Biochemist: A phenylalanine stands out on a helix near the start of our target, a TIM-barrel domain-containing protein from Lactobacillaceae.

The target sequence, possibly a single domain, is: MHLAYATQTFKALTPYRKTVVAEAVNQGLPAQRPLFMHYPDDDGTYDIQYEYLFGRDLLVAPVYRPGKQAWSTYLPKDNWVHLWTGEHFTGGDTVEVQAPLGQMPVFYRADSAFASLFEKIGAKH

The starting minibinder, 86 residues long, is: QKKLTEKELWAKQAKEQEKEFDAFVDYFEKRAKEYAKNSSLSDDEIFILIAKEFFEAHPEFRENWTYFWILFAIALPKFVEYLAER

Modelled complex:
């Protein structure tokens, strides 16, 4: 059952992934980006080792530390939406995110042209 | 003498990552249907087996592992958790 959702999710991301490719082609921007690339004036982004942007609009915070039960995620100042819960954050601070049952922290920018696509993906999980 | 600019390097990488990811999605879809017919395994177990099969057959894709892993965090968070313990 969840395997069908995974396939649908991979395919649903196609329009966003196409913009990521276009940015690499036209602007020389990598698909995986450090936070300071888009938030250079935010000193809090320069020490981040375990958070990355996928393109401009998705922030992914996979936790690599075994035994951790709560995950701290730094969000630069922006309008963020937690993909899985729909909760909004204005950033500029670290939030503690619970990762219930395989929900790694993923946030999208509320101002993204793809916000409706991301909202749909998160609602189906 | 064929030194790529930074822009050309990122463009080439992005195109290769997309080709490799499309190949994975096609493989995943086919194999998931086959496992669903022939196995009592859970969806998480089936996904892990399919991912292992694919990357064993395509060791060259390990250079793009981070790209796949980021996309898996969105679509298959249980697989990301499995990888994080290794």
């Amino acid at each position: 059952m969840h395997l069908a959702y995974a396939t649908q999710t991979f395919k649903a991301l196609t329009p966003y992934r196409k913009t990521v490719v276009a940015e690499a082609v036209n602007q020389g921007l990598p698909a995986q980006r450090p936070l300071f690339m888009h938030y250079p004036d935010d000193d809090g982004t320069y020490d981040i080792q375990y958070e990355y942007l996928f393109g401009r609009d998705l922030l992914v915070a996979p936790v690599y530390r075994p035994g951790k039960q709560a995950w701290s995620t730094y969000l630069p100042k922006d309008n963020w939406v937690h993909l899985w819960t729909g909760e909004h954050f204005t950033g500029g601070d670290t939030v503690e995110v619970q990762a219930p049952l395989g929900q790694m922290p993923v946030f999208y920018r509320a101002d993204s042209a793809f916000a409706s696509l991301f909202e749909k993906i998160g609602a189906k999980h | 003498q064929k030194k790529l600019t930074e822009k050309e390097l990122w463009a080439k990488q992005a195109k290769e990552q997309e080709k490799e990811f499309d190949a994975f999605v096609d493989y995943f879809e086919k194999r998931a249907k086959e496992y669903a017919k022939n196995s009592s395994l859970s969806d998480d177990e089936i996904f892990i087996l399919i991912a292992k099969e694919f990357f064993e057959a395509h060791p060259e894709f390990r250079e793009n592992w981070t790209y796949f892993w980021i996309l898996f965090a969105i679509a298959l968070p249980k697989f990301v958790e499995y990888l994080a313990e290794r």

Structural biologist: Every structure and every effect on binding here is computed, not measured. Each mutant is compared with its parent, the best binder so far.

Biochemist: Does D to Y at position 43, with I to N at 70, improve complementarity with the target?

Structural biologist: No, predicted binding worsens. The binder's helix 2 loses a charge and its helix 3 a hydrophobic side chain. Neither parent nor mutant docks reliably, so contacts cannot explain the loss.

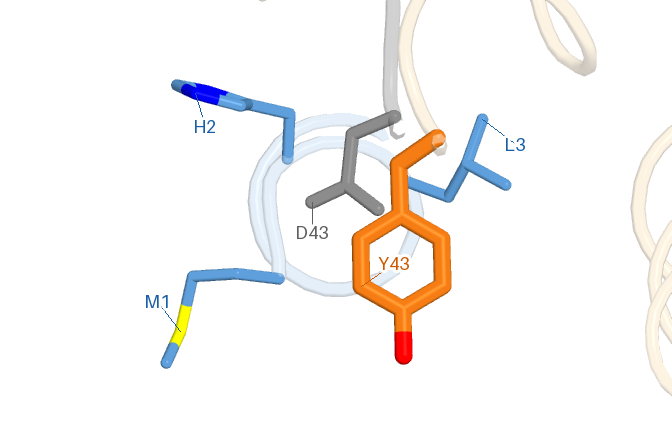
D to Y at binder position 43, with the old side chain gray, the new one orange and target M1, H2 and L3 blue. Dashes in these pictures mark polar contacts in a single prediction; the text follows the consensus of the predictions, so the two can differ.

Biochemist: Tell me whether A to K at position 11, with A to S at 75, improves affinity.

Structural biologist: No, predicted affinity drops. Alanines in helices 1 and 3 turn polar, but where they meet the target is uncertain.

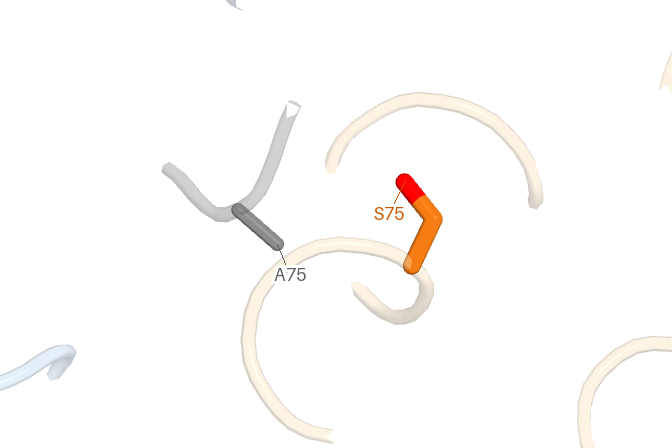
A to S at position 75, with no target residue near enough to draw.

Biochemist: Would F to Y at position 21, with D to S at 43, disrupt binding?

Structural biologist: Yes, modelled binding suffers. Helix 1 gains a hydroxyl and helix 2 sheds a charge, with no dependable pose to show which matters.

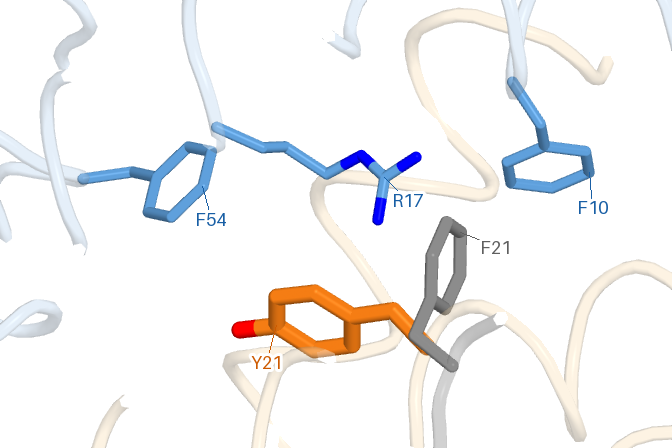
F to Y at position 21, beside target F10, R17 and F54.

Biochemist: Does V to L at position 25, with I to V at 74, improve the fit?

Structural biologist: No, computed binding weakens. Both stay hydrophobic, one growing in helix 1 and one shrinking in helix 3. The cause is unresolved.

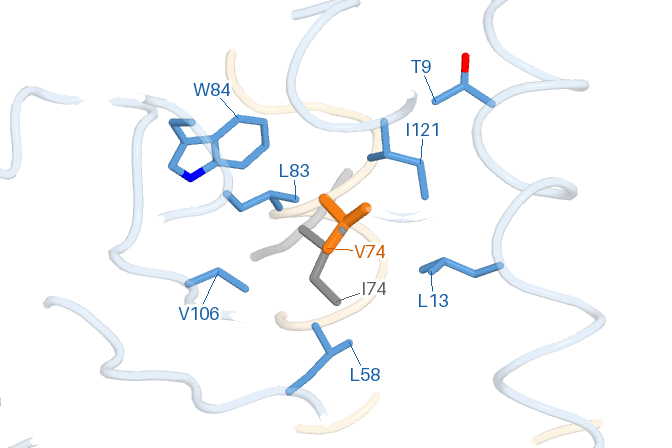
I to V at position 74, near target T9, L13 and W84.

Biochemist: Does affinity rise with L to Y at position 71 and E to F at 81?

Structural biologist: No, it is predicted to fall. Adding aromatic rings to helices 3 and 4 still leaves the binder's placement uncertain.

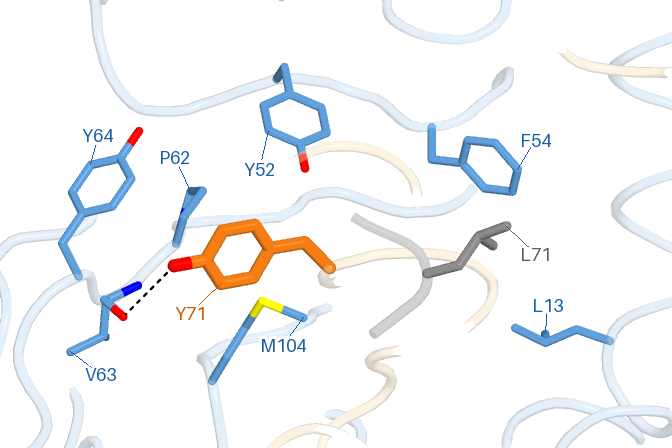
L to Y at position 71, near target L13, Y52 and F54.

Biochemist: Would F to I at position 21, with F to W at 28, harm binding?

Structural biologist: Yes, in the prediction. Helix 1 loses one ring and enlarges another, but there are no trustworthy contacts to compare.

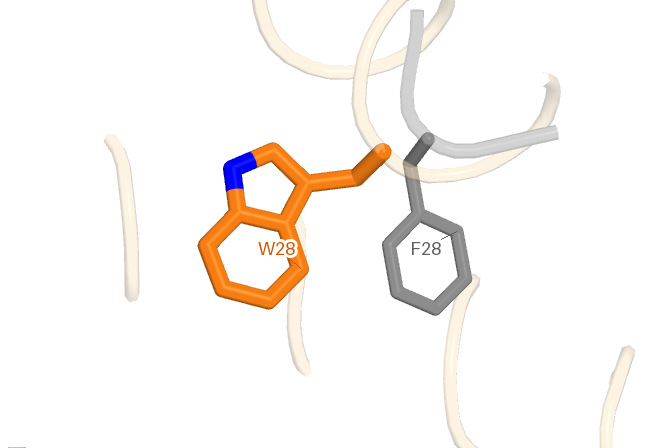
F to W at position 28, with no target residue within drawing range.

Biochemist: Is complementarity better with D to Q at position 43 and Y to W at 67?

Structural biologist: No, modelled binding worsens, and docking stays unclear. Every replacement of D43 in helix 2 has fared worse, so the aspartate may matter, though here the larger ring in helix 3 could be responsible.

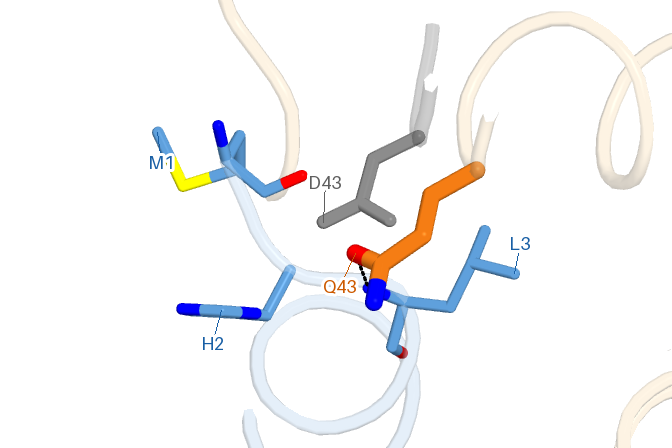
D to Q at position 43, beside target M1, H2 and L3.

Biochemist: Does K to R at position 7, with A to I at 73, raise affinity?

Structural biologist: No, expected affinity drops. Helix 1 keeps its positive charge and helix 3 gains bulk, but the geometry is too uncertain to interpret.

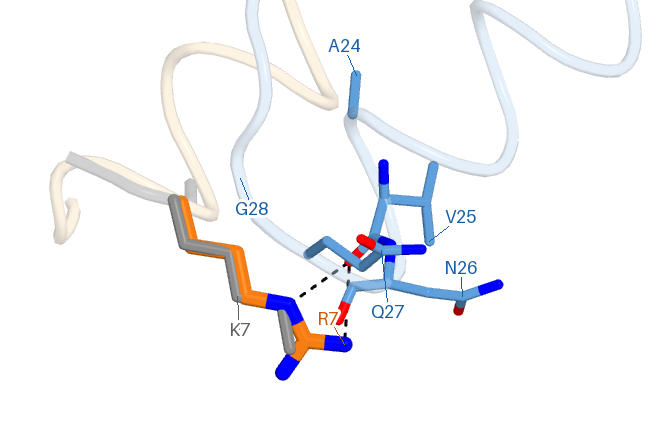
K to R at position 7, near target N26, Q27 and G28.

Biochemist: Would W to Y at position 10, with E to K at 81, disrupt binding?

Structural biologist: No, predicted binding looks about the same. A smaller ring in helix 1 and a reversed charge in helix 4 leave the pose unsettled, and the parent stays.

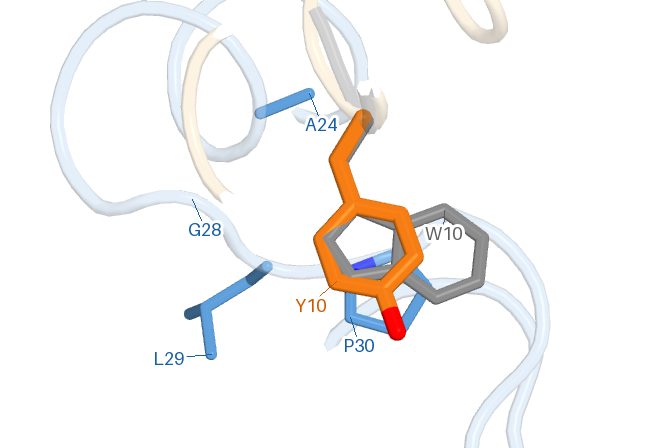
W to Y at position 10, beside target G28, L29 and P30.

Biochemist: Does Y to E at position 67, with E to Y at 81, improve the interface?

Structural biologist: No, computed binding worsens. A ring and an acid trade places between helices 3 and 4, without any reliable contacts emerging.

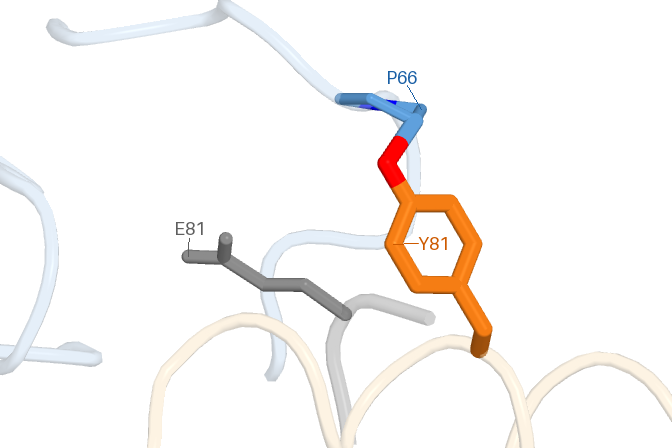
E to Y at position 81, near target P66.

Biochemist: Is affinity higher with A to V at position 32 and P to R at 77?

Structural biologist: No, predicted affinity is lower. Valine suits a helix less than alanine does, and losing proline may loosen the loop at 77, but without a credible pose that is conjecture. The starting design remains the parent.

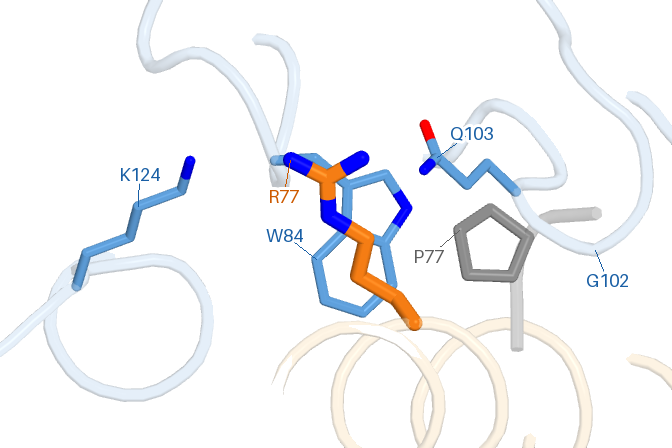
P to R at position 77, near target W84, G102 and Q103.

Biochemist: Would W to Y at position 10, with A to V at 75, disrupt binding?

Structural biologist: No, it enhances predicted binding, and the binder now takes a definite pose. Its Y10, in helix 1, rests against target loop residues G28 and P30. Its V75, in helix 3, nestles against target A6, T9 and F10, that helical phenylalanine. Valine plausibly fills hydrophobic space that alanine cannot. The earlier Y10 mutant made little difference, which points toward V75, but neither substitution appears alone. Both carry forward.

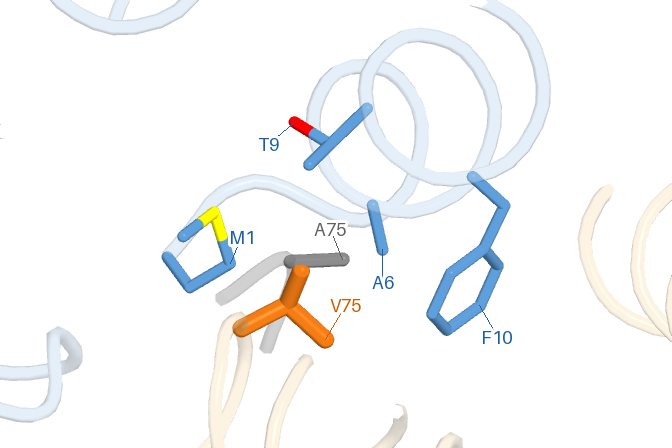
A to V at position 75, among target M1, A6, T9 and F10.

Biochemist: Does K to N at position 7, with L to F at 71, improve complementarity?

Structural biologist: No, modelled binding is far worse, and the pose becomes unreliable. The parent's K7 lies against target N26 and G28 and hydrogen-bonds to the N26 backbone, while its L71 contacts target R17 and F54. Asparagine may be too short for that bond, or a rigid ring may fit poorly in leucine's place.

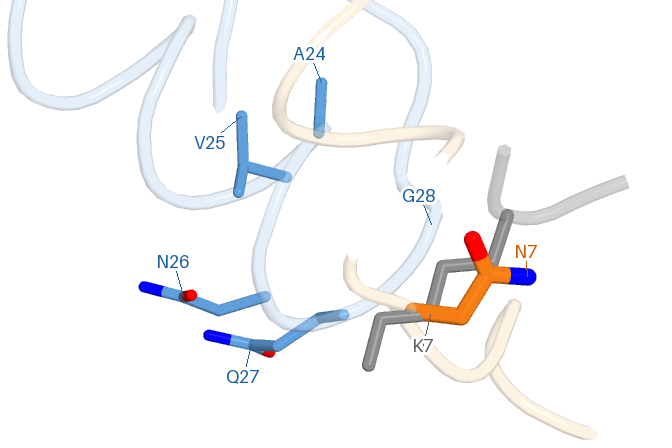
K to N at position 7, near target N26, Q27 and G28.

Biochemist: Tell me whether A to R at position 14, with F to Y at 21, improves affinity.

Structural biologist: No, predicted affinity drops, and docking turns uncertain. In the parent's helix 1, A14 touches target V21, and F21 sits against target F10 and R17. Arginine could crowd the first contact, or tyrosine could bury an unpaired hydroxyl at the second.

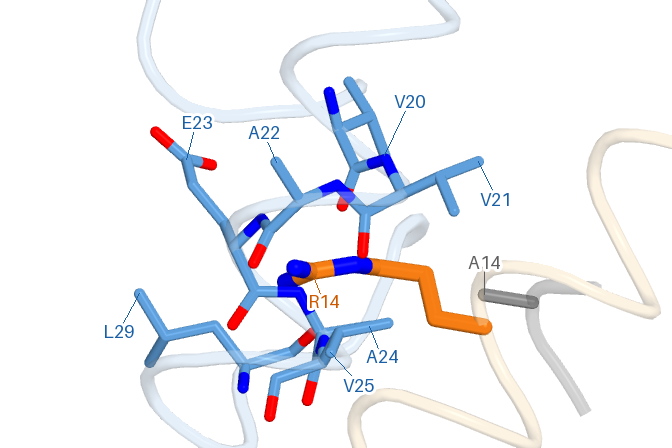
A to R at position 14, near target V21, A24 and V25.

Biochemist: Would I to T at position 70, with L to F at 76, weaken binding?

Structural biologist: No, predicted binding improves greatly. In helix 3, the parent's I70 leans on target Q32 and F54. Threonine keeps the F54 contact and both touches and hydrogen-bonds to target Y52, so a small polar group seems to suit this spot. In the binder's loop, L76 has no consistent partner, whereas F76 reaches target M1. Binder D43 and F47 also gain contact with M1, while binder A32 loses target L3. The credit cannot be divided, and both substitutions join the parent.

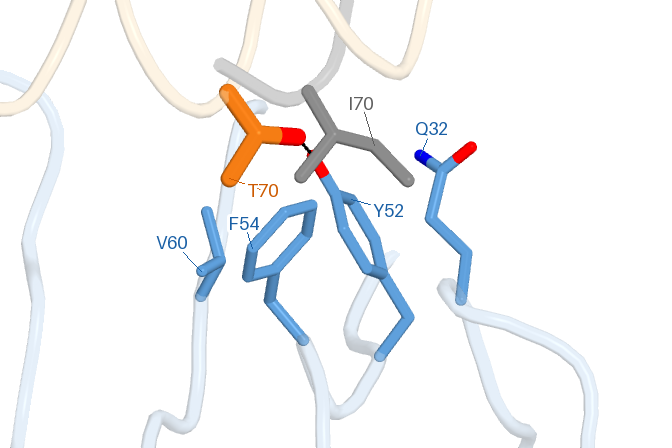
I to T at position 70, beside target Q32, Y52 and F54.

Biochemist: Does T to S at position 66, with V to S at 80, improve the fit?

Structural biologist: Yes, computed binding improves. In helix 3, S66 keeps threonine's hydrogen bond to target Q32. In helix 4, V80 contacts target Y64 and M104, whereas S80 only grazes target V63, G102 and M104. These contacts don't explain the gain. Both serines are kept.

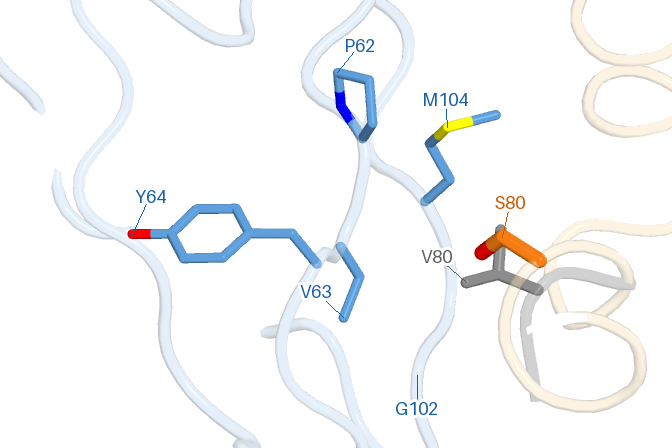
V to S at position 80, near target V63, Y64, G102 and M104.

Biochemist: Which design is best overall?

Structural biologist: That mutant, which has a confidently modelled interface and is predicted to bind far better than the start. Its sequence is: QKKLTEKELYAKQAKEQEKEFDAFVDYFEKRAKEYAKNSSLSDDEIFILIAKEFFEAHPEFRENWSYFWTLFAIVFPKFSEYLAER

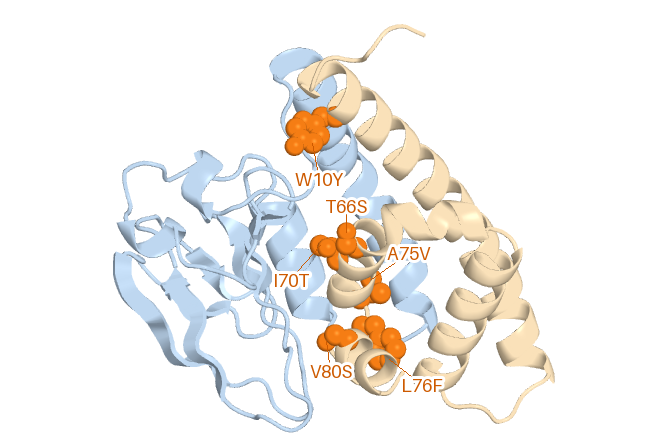
The whole final complex, with the target pale blue, the binder pale orange and side chains that differ from the start as orange spheres.

Biochemist: What does this target want from a binder?

Structural biologist: The predictions favor a hydrophobic cradle for target F10, made from binder F21, F24, V25, F28, F47, F72 and V75. Nearby, binder F47 and F76 meet target M1, and binder D43 hydrogen-bonds to the backbone of target L3.

Around target F54, they favor binder Y67 and L71 alongside small hydroxyl side chains. In the final design, binder S66 and T70 both hydrogen-bond to target Q32, and T70 also to target Y52. Binder P77 rests against target W84 and Q103.

Along helix 1, they favor a small A14 against target V21, an aromatic Y10 over target P30 and a long K7 reaching the backbone of target N26. Acids supply salt bridges, from binder E18 and D22 to target R17, and from binder E29 to target K11.

They disfavor replacing binder F21 or D43, putting a ring at 71, or changing K7, A14, Y67 or P77. Each warning comes from paired substitutions, so it is tentative for any single position.